Designing a minibinder for an iclR-type helix-turn-helix protein

How does a small protein grip a surface where oily, polar and charged side chains lie close together? Covering such a site drives out water, which pays off for nonpolar groups but has a cost for the rest. That is the problem posed by a largely helical site on our target, an HTH iclR-type domain-containing protein from Nitrososphaerota.

The target sequence, which may be just one domain of the protein: MQFQGMREIQKQAFLLFTELGEKSRTEKVLSIVKKEENSITIRINDAELTNKIIDAYLDKDNRIILYNLRTPMTVTEIVKRSKLPQSSVYRKVDALVEQGLILFSGFDRDVKNGKGNHKGAMYEKTIHSISFNLKSDTHTTEITIEKRALQKCKPLYLLVSNTC

The starting binder, 75 residues long: SPHLKRADELEKKFEDLVKKSGGKLSPKSIEFFRSFSRFARSEIESGKSSKKFANEALDFLAELIELMKEEIAAN

In silico complex, binder last:
């Protein structure tokens, strides 16, 4: 946690948390569906937040980026795998971090003494898997988060750890 | 409550830091601290949160203040 003074990106990885935190003050919008050895599944019982998550996934470029993020990788690696323009990937990654759908995962430990093409910040998906339940009177989201990723996002960890 | 007293102290440090920042703190850093502080206080005030949660949440707020000092110094 030493680079860029805890990097502003990690502070901004919390749009999902910010909205969950605010809504949780007045109603129970978050529940634990199950806990497993390496993951936790939570349910978001909120139509507005569910629709925002759906909207993020409706963006074609976002889907391409998310589906290529199978392991932590740099923007350069995402550009290579996605075949999207580099400027577009930087912009979309910044937005996805702000929305909480990906998180900063650390720095590439380049074996070239920090001079390799992958030196920059690395990112990974916050959500391992996601499903939506869209009924006429309820819209809910279920997300599964790997505990490894949860450890890298302290506010989401605290929100989840305080949920029964 | 010692946890609520600590929350008050951290909020005071935060507000003082914002005042002296001279615009060097991003609005998102400010909004994030305020949002998390409201969440932590609400959970502590409910009486349903554990001592472990309260300590960890307040420690994180303190950590955010230190990050904001670094942000000010970098700008």
């Amino acid at each position: 946690m030493q680079f860029q003074g805890m990097r502003e990106i990690q502070k901004q990885a919390f749009l999902l948390f910010t909205e969950l935190g605010e809504k949780s003050r007045t109603e129970k919008v978050l529940s634990i569906v199950k806990k497993e050895e390496n993951s936790i599944t939570i349910r978001i019982n909120d139509a507005e937040l569910t629709n925002k998550i759906i909207d993020a996934y409706l963006d074609k470029d976002n889907r391409i980026i998310l589906y290529n993020l199978r392991t932590p990788m740099t923007v350069t690696e995402i550009v290579k795998r996605s075949k999207l323009p580099q400027s577009s990937v930087y912009r979309k990654v910044d937005a996805l971090v702000e929305q909480g759908l990906i998180l900063f995962s650390g720095f590439d430990r380049d074996v070239k003494n920090g001079k390799g093409n992958h030196k920059g910040a690395m990112y990974e998906k916050t959500i391992h898997s996601i499903s939506f339940n869209l009924k006429s009177d309820t819209h809910t989201t279920e997300i599964t988060i790997e505990k490894r990723a949860l450890q890298k996002c302290k506010p989401l960890y605290l929100l989840v750890s305080n949920t029964c | 409550s010692p946890h609520l007293k600590r929350a008050d102290e951290l909020e005071k440090k935060f507000e003082d830091l914002v005042k002296k920042s001279g615009g060097k703190l991003s609005p998102k850093s400010i909004e994030f601290f305020r949002s998390f502080s409201r969440f932590a206080r609400s959970e502590i005030e409910s009486g349903k949160s554990s001592k472990k949660f309260a300590n960890e949440a307040l420690d994180f707020l303190a950590e955010l203040i230190e990050l904001m000092k670094e942000e000010i110094a970098a700008n």

All structures and binding outcomes here are computational estimates, and none has been tested by experiment.

At the start, binder helices 2 and 3 face the target. Their F32, F36, F39, F53 and F60 cover a patch that includes target F17, P155, L158 and L159, while binder K28 and R38 form salt bridges with target E98 and E22, respectively. Each round changes the running best binder and is judged against it.

Round 1. What happens when S49G removes a side chain from a binder loop? Result: predicted binding is essentially unchanged. Serine only grazes target N162, and glycine does the same, so the hydroxyl seems to contribute little at this stage. The starting design remains the running best.

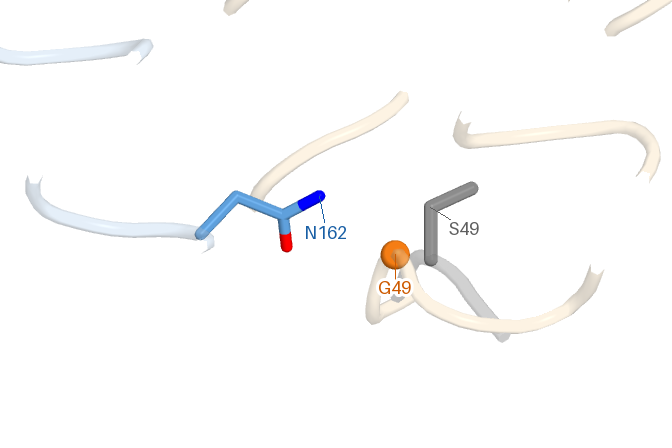
S49G beside target N162, with the old side chain in gray, the new one in orange and the target in blue. The close-ups each come from a single predicted structure, whose polar contacts are dashed; some don't hold up in repeat predictions, and the text doesn't count them.

Round 2. How does the same loop take a long, positive side chain, S49R? Result: the calculation disfavors it, and serine stays. Where serine brushes target N162, the arginine variant cannot be placed reliably. Since glycine is tolerated, bulk or charge may be the trouble, but there are no dependable contacts to show it.

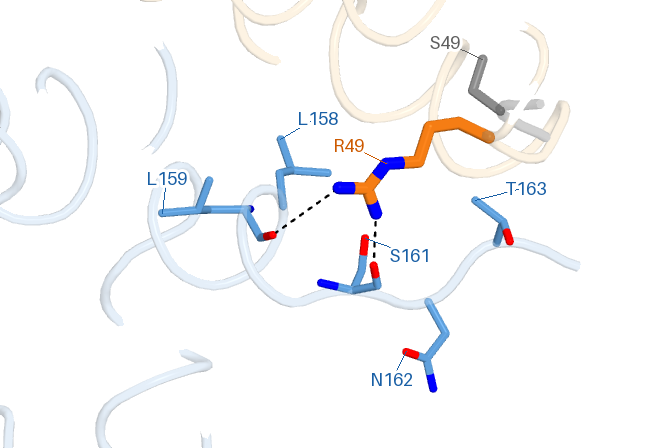
S49R with target L158, L159, S161, N162 and T163.

Round 3. What do two positive residues on helix 3, F53K+E63R, do? Result: they are predicted to diminish binding greatly and are dropped. Binder F53 rests against target L158 and N162, whereas binder E63 has no lasting partner. The variant's pose is uncertain. Trading a packed ring for a charge is a plausible cause, though neither change is tested alone.

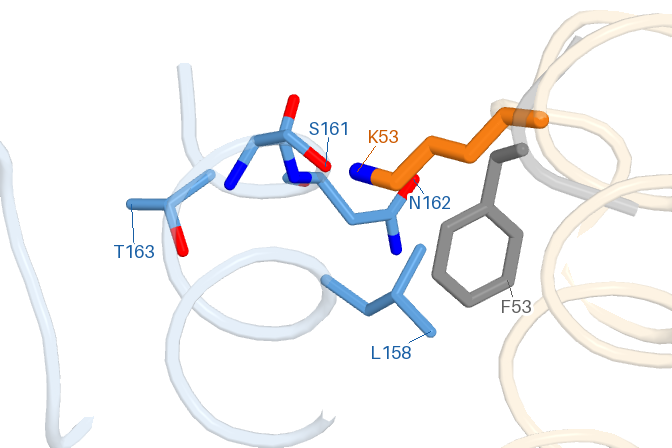
F53K, with the variant laid onto the earlier design's pose, near target L158, S161, N162 and T163.

Round 4. Does a hydroxyl on a helix 2 ring, F39Y, make a difference? Result: it is predicted to boost binding and enters the running best. Tyrosine keeps phenylalanine's contacts with target F17 and L159, reaches target G21, and forms a hydrogen bond to target N162. It appears to suit a spot where nonpolar surface borders an amide, because one side chain can serve both.

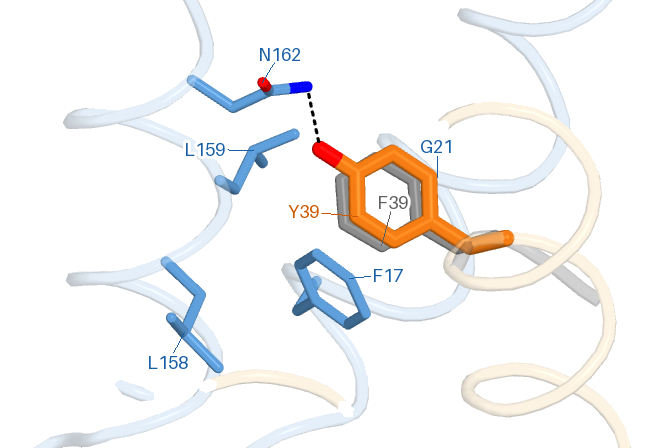
F39Y among target F17, G21, L158, L159 and N162.

Round 5. What follows from reversing a charge on helix 2 with K28E? Result: the change is strongly disfavored by the calculation, so lysine stays. Binder K28 lies against target E98 and forms a salt bridge with it, but glutamate finds no stable partner, presumably because the two acids repel. Elsewhere, binder S29 gains a hydrogen bond to target Q10 and binder A74 meets target F3, without making up the loss.

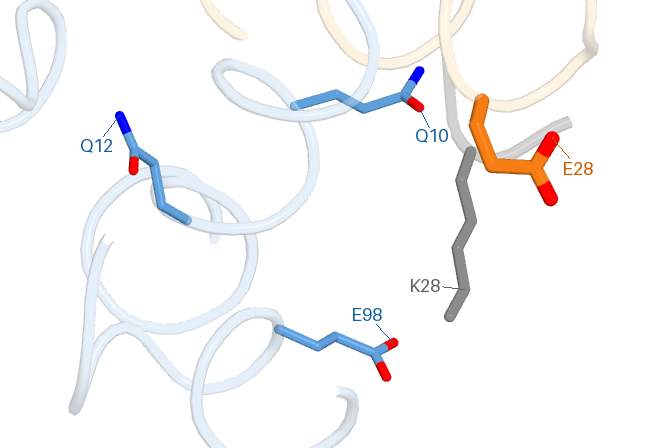
K28E with target Q10, Q12 and E98.

Round 6. How does a ring compare with an acid on helix 2, as in E43F? Result: this is predicted to diminish binding and is set aside. The glutamate's hydrogen bond to target N162 gives way to simple packing, and binder F60 loses touch with target L158. Covering an amide with a nonpolar ring is probably a poor substitute for bonding to it.

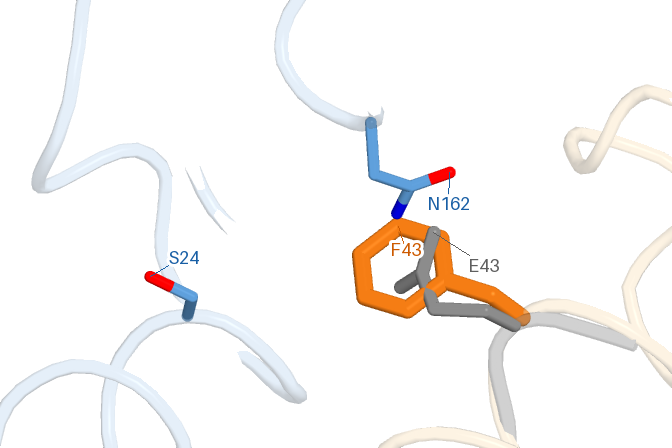
E43F near target S24 and N162.

Round 7. What about tyrosine there, together with a charge reversal on helix 3, E43Y+E71K? Result: the calculation heavily disfavors the pair, and the running best stands. Beforehand, binder E43 bonds to target N162 and binder E71 has no persistent contact. Afterward, no trustworthy pose emerges, so contacts cannot explain the loss or divide it between the changes.

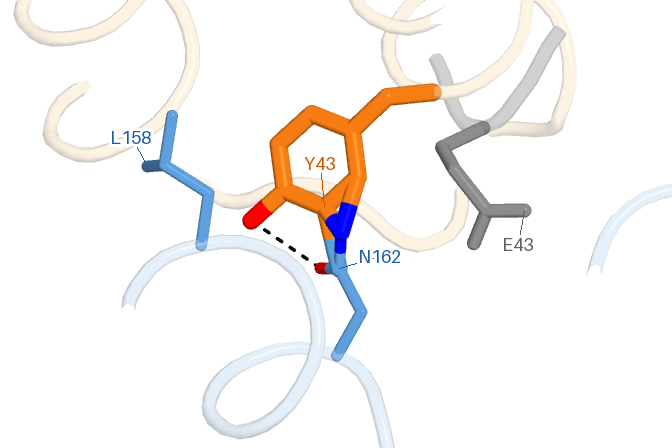
E43Y near target L158 and N162.

Round 8. What if E56N+E71M neutralizes two acids on helix 3? Result: this is predicted to diminish binding sharply, and neither change is kept. Binder E56 only skims target Y157 and L158, and binder E71 has no regular partner. The variant cannot be positioned with confidence, and such light original contacts leave the size of the loss unexplained.

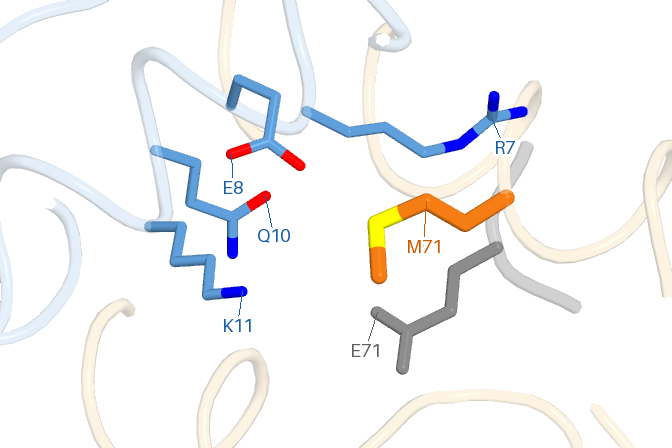
E71M with target R7, E8, Q10 and K11.

Round 9. How does a flexible amide fare in place of a helix 3 ring, F60Q? Result: it is disfavored by the calculation and discarded. Phenylalanine spreads across target K154, P155 and L158, while glutamine retains only K154. A broad, flat side chain likely fits better against the proline ring and the carbon stretch of the lysine.

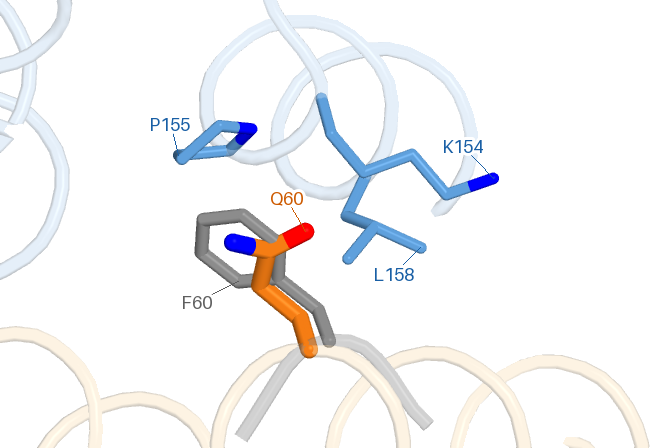
F60Q against target K154, P155 and L158.

Round 10. And what if polarity arrives at that position on a ring, with F60Y? Result: the calculation favors it, and Y60 joins the running best. Tyrosine lies against target K154 and P155, although the L158 contact drops out in this model. Taken with glutamine, this suggests that the ring matters. The contacts do not reveal why the hydroxyl helps.

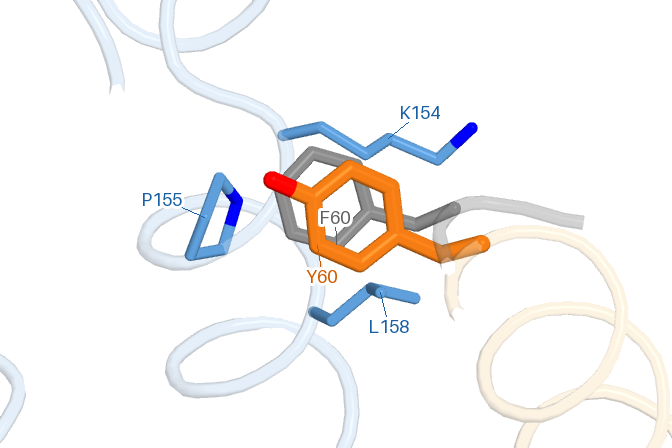
F60Y against target K154, P155 and L158.

Round 11. What comes of E43Q, which keeps the shape of this helix 2 side chain but removes its charge? Result: it is predicted to boost binding and is carried forward. Glutamine preserves the hydrogen bond to target N162, and binder S49 now bonds to that residue too. A neutral amide can both donate and accept hydrogen bonds and is cheaper to bury than an acid, which may let this polar cluster settle.

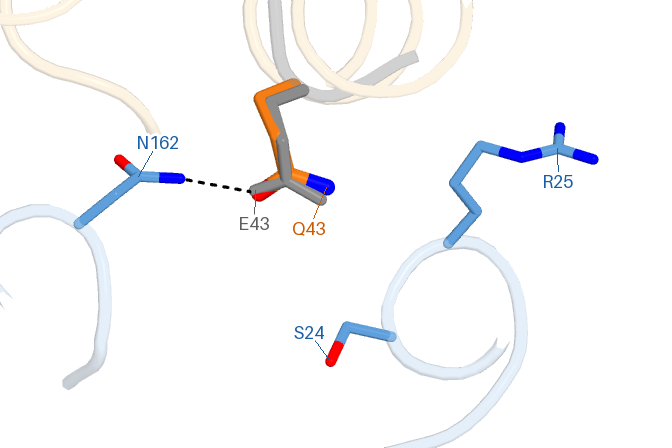
E43Q with target S24, R25 and N162.

Round 12. What is the effect of Y39F+N55S, on helices 2 and 3? Result: the pair is strongly disfavored by the calculation and is not adopted. Phenylalanine still touches target G21 and L159, but target N162 loses its hydrogen bonds from binder positions 39 and 49. Binder position 55 has no consistent contact either way. The missing hydroxyl is the likelier cause, though this round cannot separate the two.

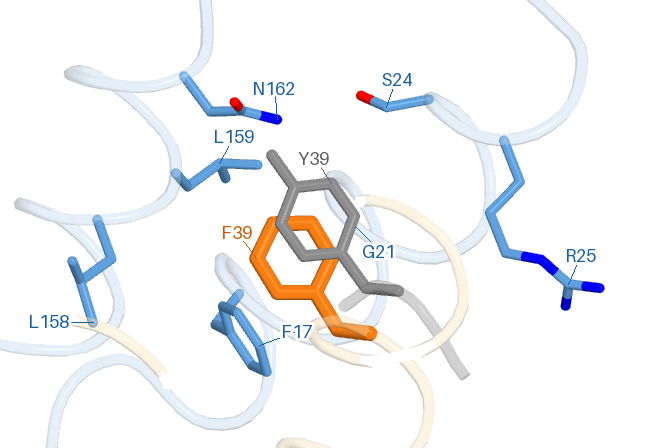
Y39F among target F17, G21, S24, R25, L158, L159 and N162.

Round 13. How does K28E behave now that the binder carries Y60 and Q43? Result: it is predicted to diminish binding, though less severely than before. The salt bridge to target E98 disappears, leaving only a glancing contact with target F14. Losses in both backgrounds suggest that an acid is a poor match here, and K28 stays.

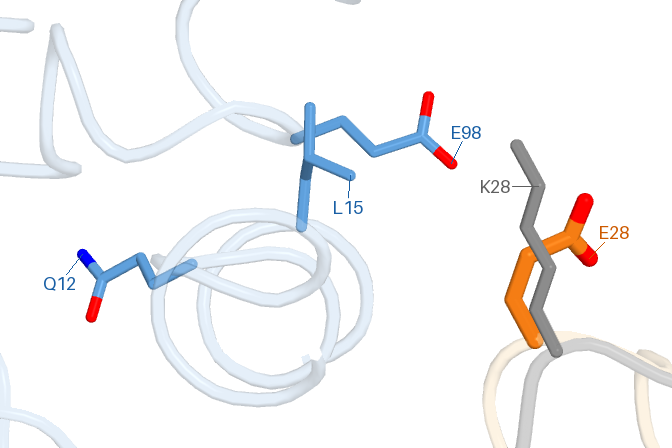
K28E with target Q12, L15 and E98.

Round 14. Does the kind of positive group matter, as in K28R? Result: the calculation shows no real preference, so the running best keeps lysine. Arginine forms the same salt bridge with target E98. Set beside the glutamate rounds, this implies that the sign of the charge counts for more than the shape of the group carrying it.

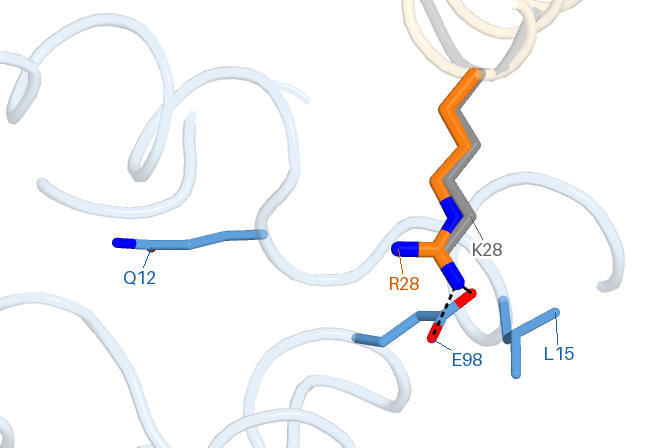
K28R with target Q12, L15 and E98.

Round 15. What happens when helix 2 gains an amide and gives up a ring, S29N+F32V? Result: the pair is predicted to boost binding greatly and becomes the running best. Binder N29 lightly touches target Q10, where serine had no steady partner. Binder F32 lay against target F14 and P155, whereas V32 sits on target T18. The whole binder shifts: its Y39 reaches target R25, and its L67 gains packing with target I9 and a backbone hydrogen bond to target Q10. The smaller valine may allow this reseating, but the credit belongs to the pair.

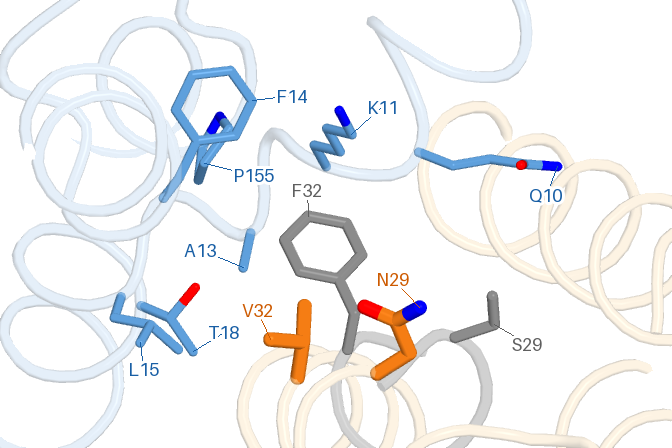
S29N+F32V with target residues including Q10, F14, T18 and P155.

Round 16. How do greasier residues on helices 2 and 3, Q43L+A74V, fare? Result: the calculation disfavors them by a wide margin, and both are dropped. Leucine touches target N162 without glutamine's hydrogen bond, and valine loses alanine's faint contact with target R7. Binder Y39 and S49 also stop bonding to N162, as does binder S35 to target E22, although binder F53 gains contact with target S161. The echo of E43F points toward position 43, without clearing A74V.

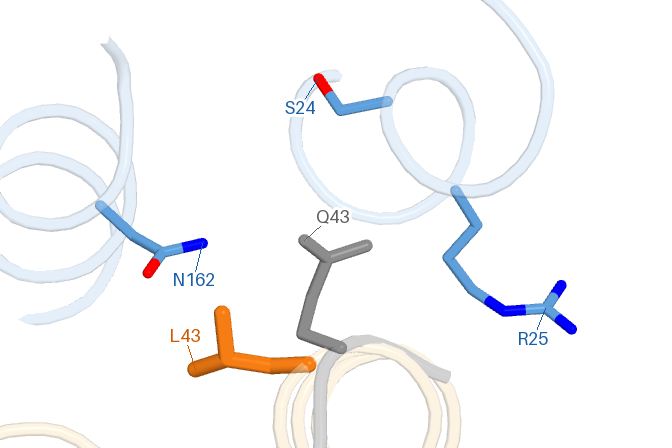
Q43L with target S24, R25 and N162.

Round 17. What does proline do within helix 3, as E56P? Result: it is predicted to diminish binding steeply, so glutamate stays. By now binder E56 forms a hydrogen bond with target Y157, whereas proline merely brushes target K154 and L158. Binder S35 gains contact with target T18, but binder S49 loses its bond to target N162 and binder L67 leaves target I9. Proline lacks the backbone hydrogen that a helix uses, so distortion could explain these distant effects.

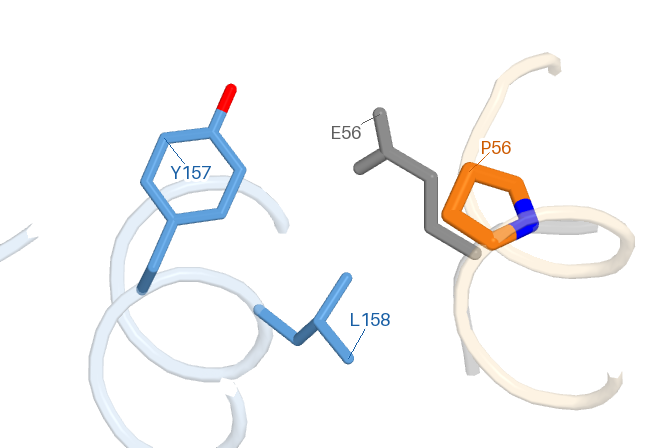
E56P beside target Y157 and L158.

Round 18. What does Y39F do by itself in the shifted pose? Result: it is strongly disfavored by the calculation, and tyrosine is retained. The ring still meets target G21, R25 and L159, but loses target S24 and the hydrogen bond to target N162. Binder S49 also lets go of N162, and binder L67 no longer packs against target Q10. Here the hydroxyl is the only difference, and it appears to steady contacts beyond its own.

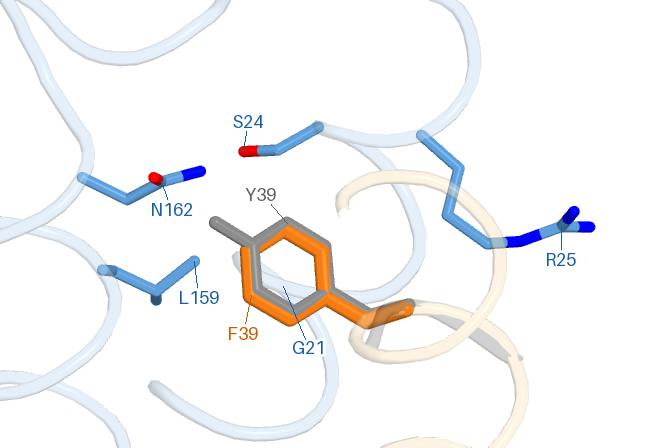
Y39F among target G21, S24, R25, L159 and N162.

The best design overall is the one from round 15, carrying S29N+F32V+F39Y+E43Q+F60Y. It is predicted to bind far better than the starting design, and its interface is modelled with confidence.

Its sequence: SPHLKRADELEKKFEDLVKKSGGKLSPKNIEVFRSFSRYARSQIESGKSSKKFANEALDYLAELIELMKEEIAAN

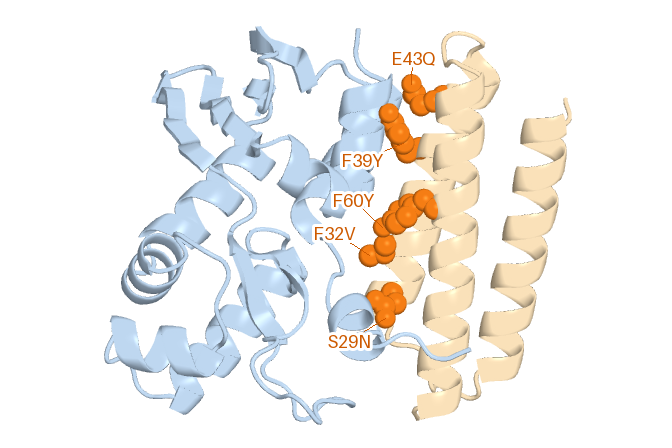
The whole final complex, with the target in pale blue, the binder in pale orange and the side chains that differ from the start as orange spheres.

So what does this target want from a binder? The predictions favor surrounding target N162 with hydrogen-bonding partners: tyrosine at binder position 39, glutamine at 43 and a small loop residue at 49, here serine. Next to this cluster they favor aromatic cover, with binder F36, F53 and Y60 lying over the patch around target P155 and L158. At binder position 28 they favor a positive charge facing target E98, and lysine and arginine serve about equally.

The predictions also favor binder N29 and V32 together, in a pose that sets binder L67 against target M6, I9 and Q10. Binder S35 and R38 engage target E22, and binder E56 bonds to target Y157, although the value of those bonds is not isolated. The choices to avoid, by these calculations, are an acid at binder position 28, loss of the hydroxyl at 39, a nonpolar side chain at 43, arginine at 49, proline at 56 and glutamine in place of the ring at 60.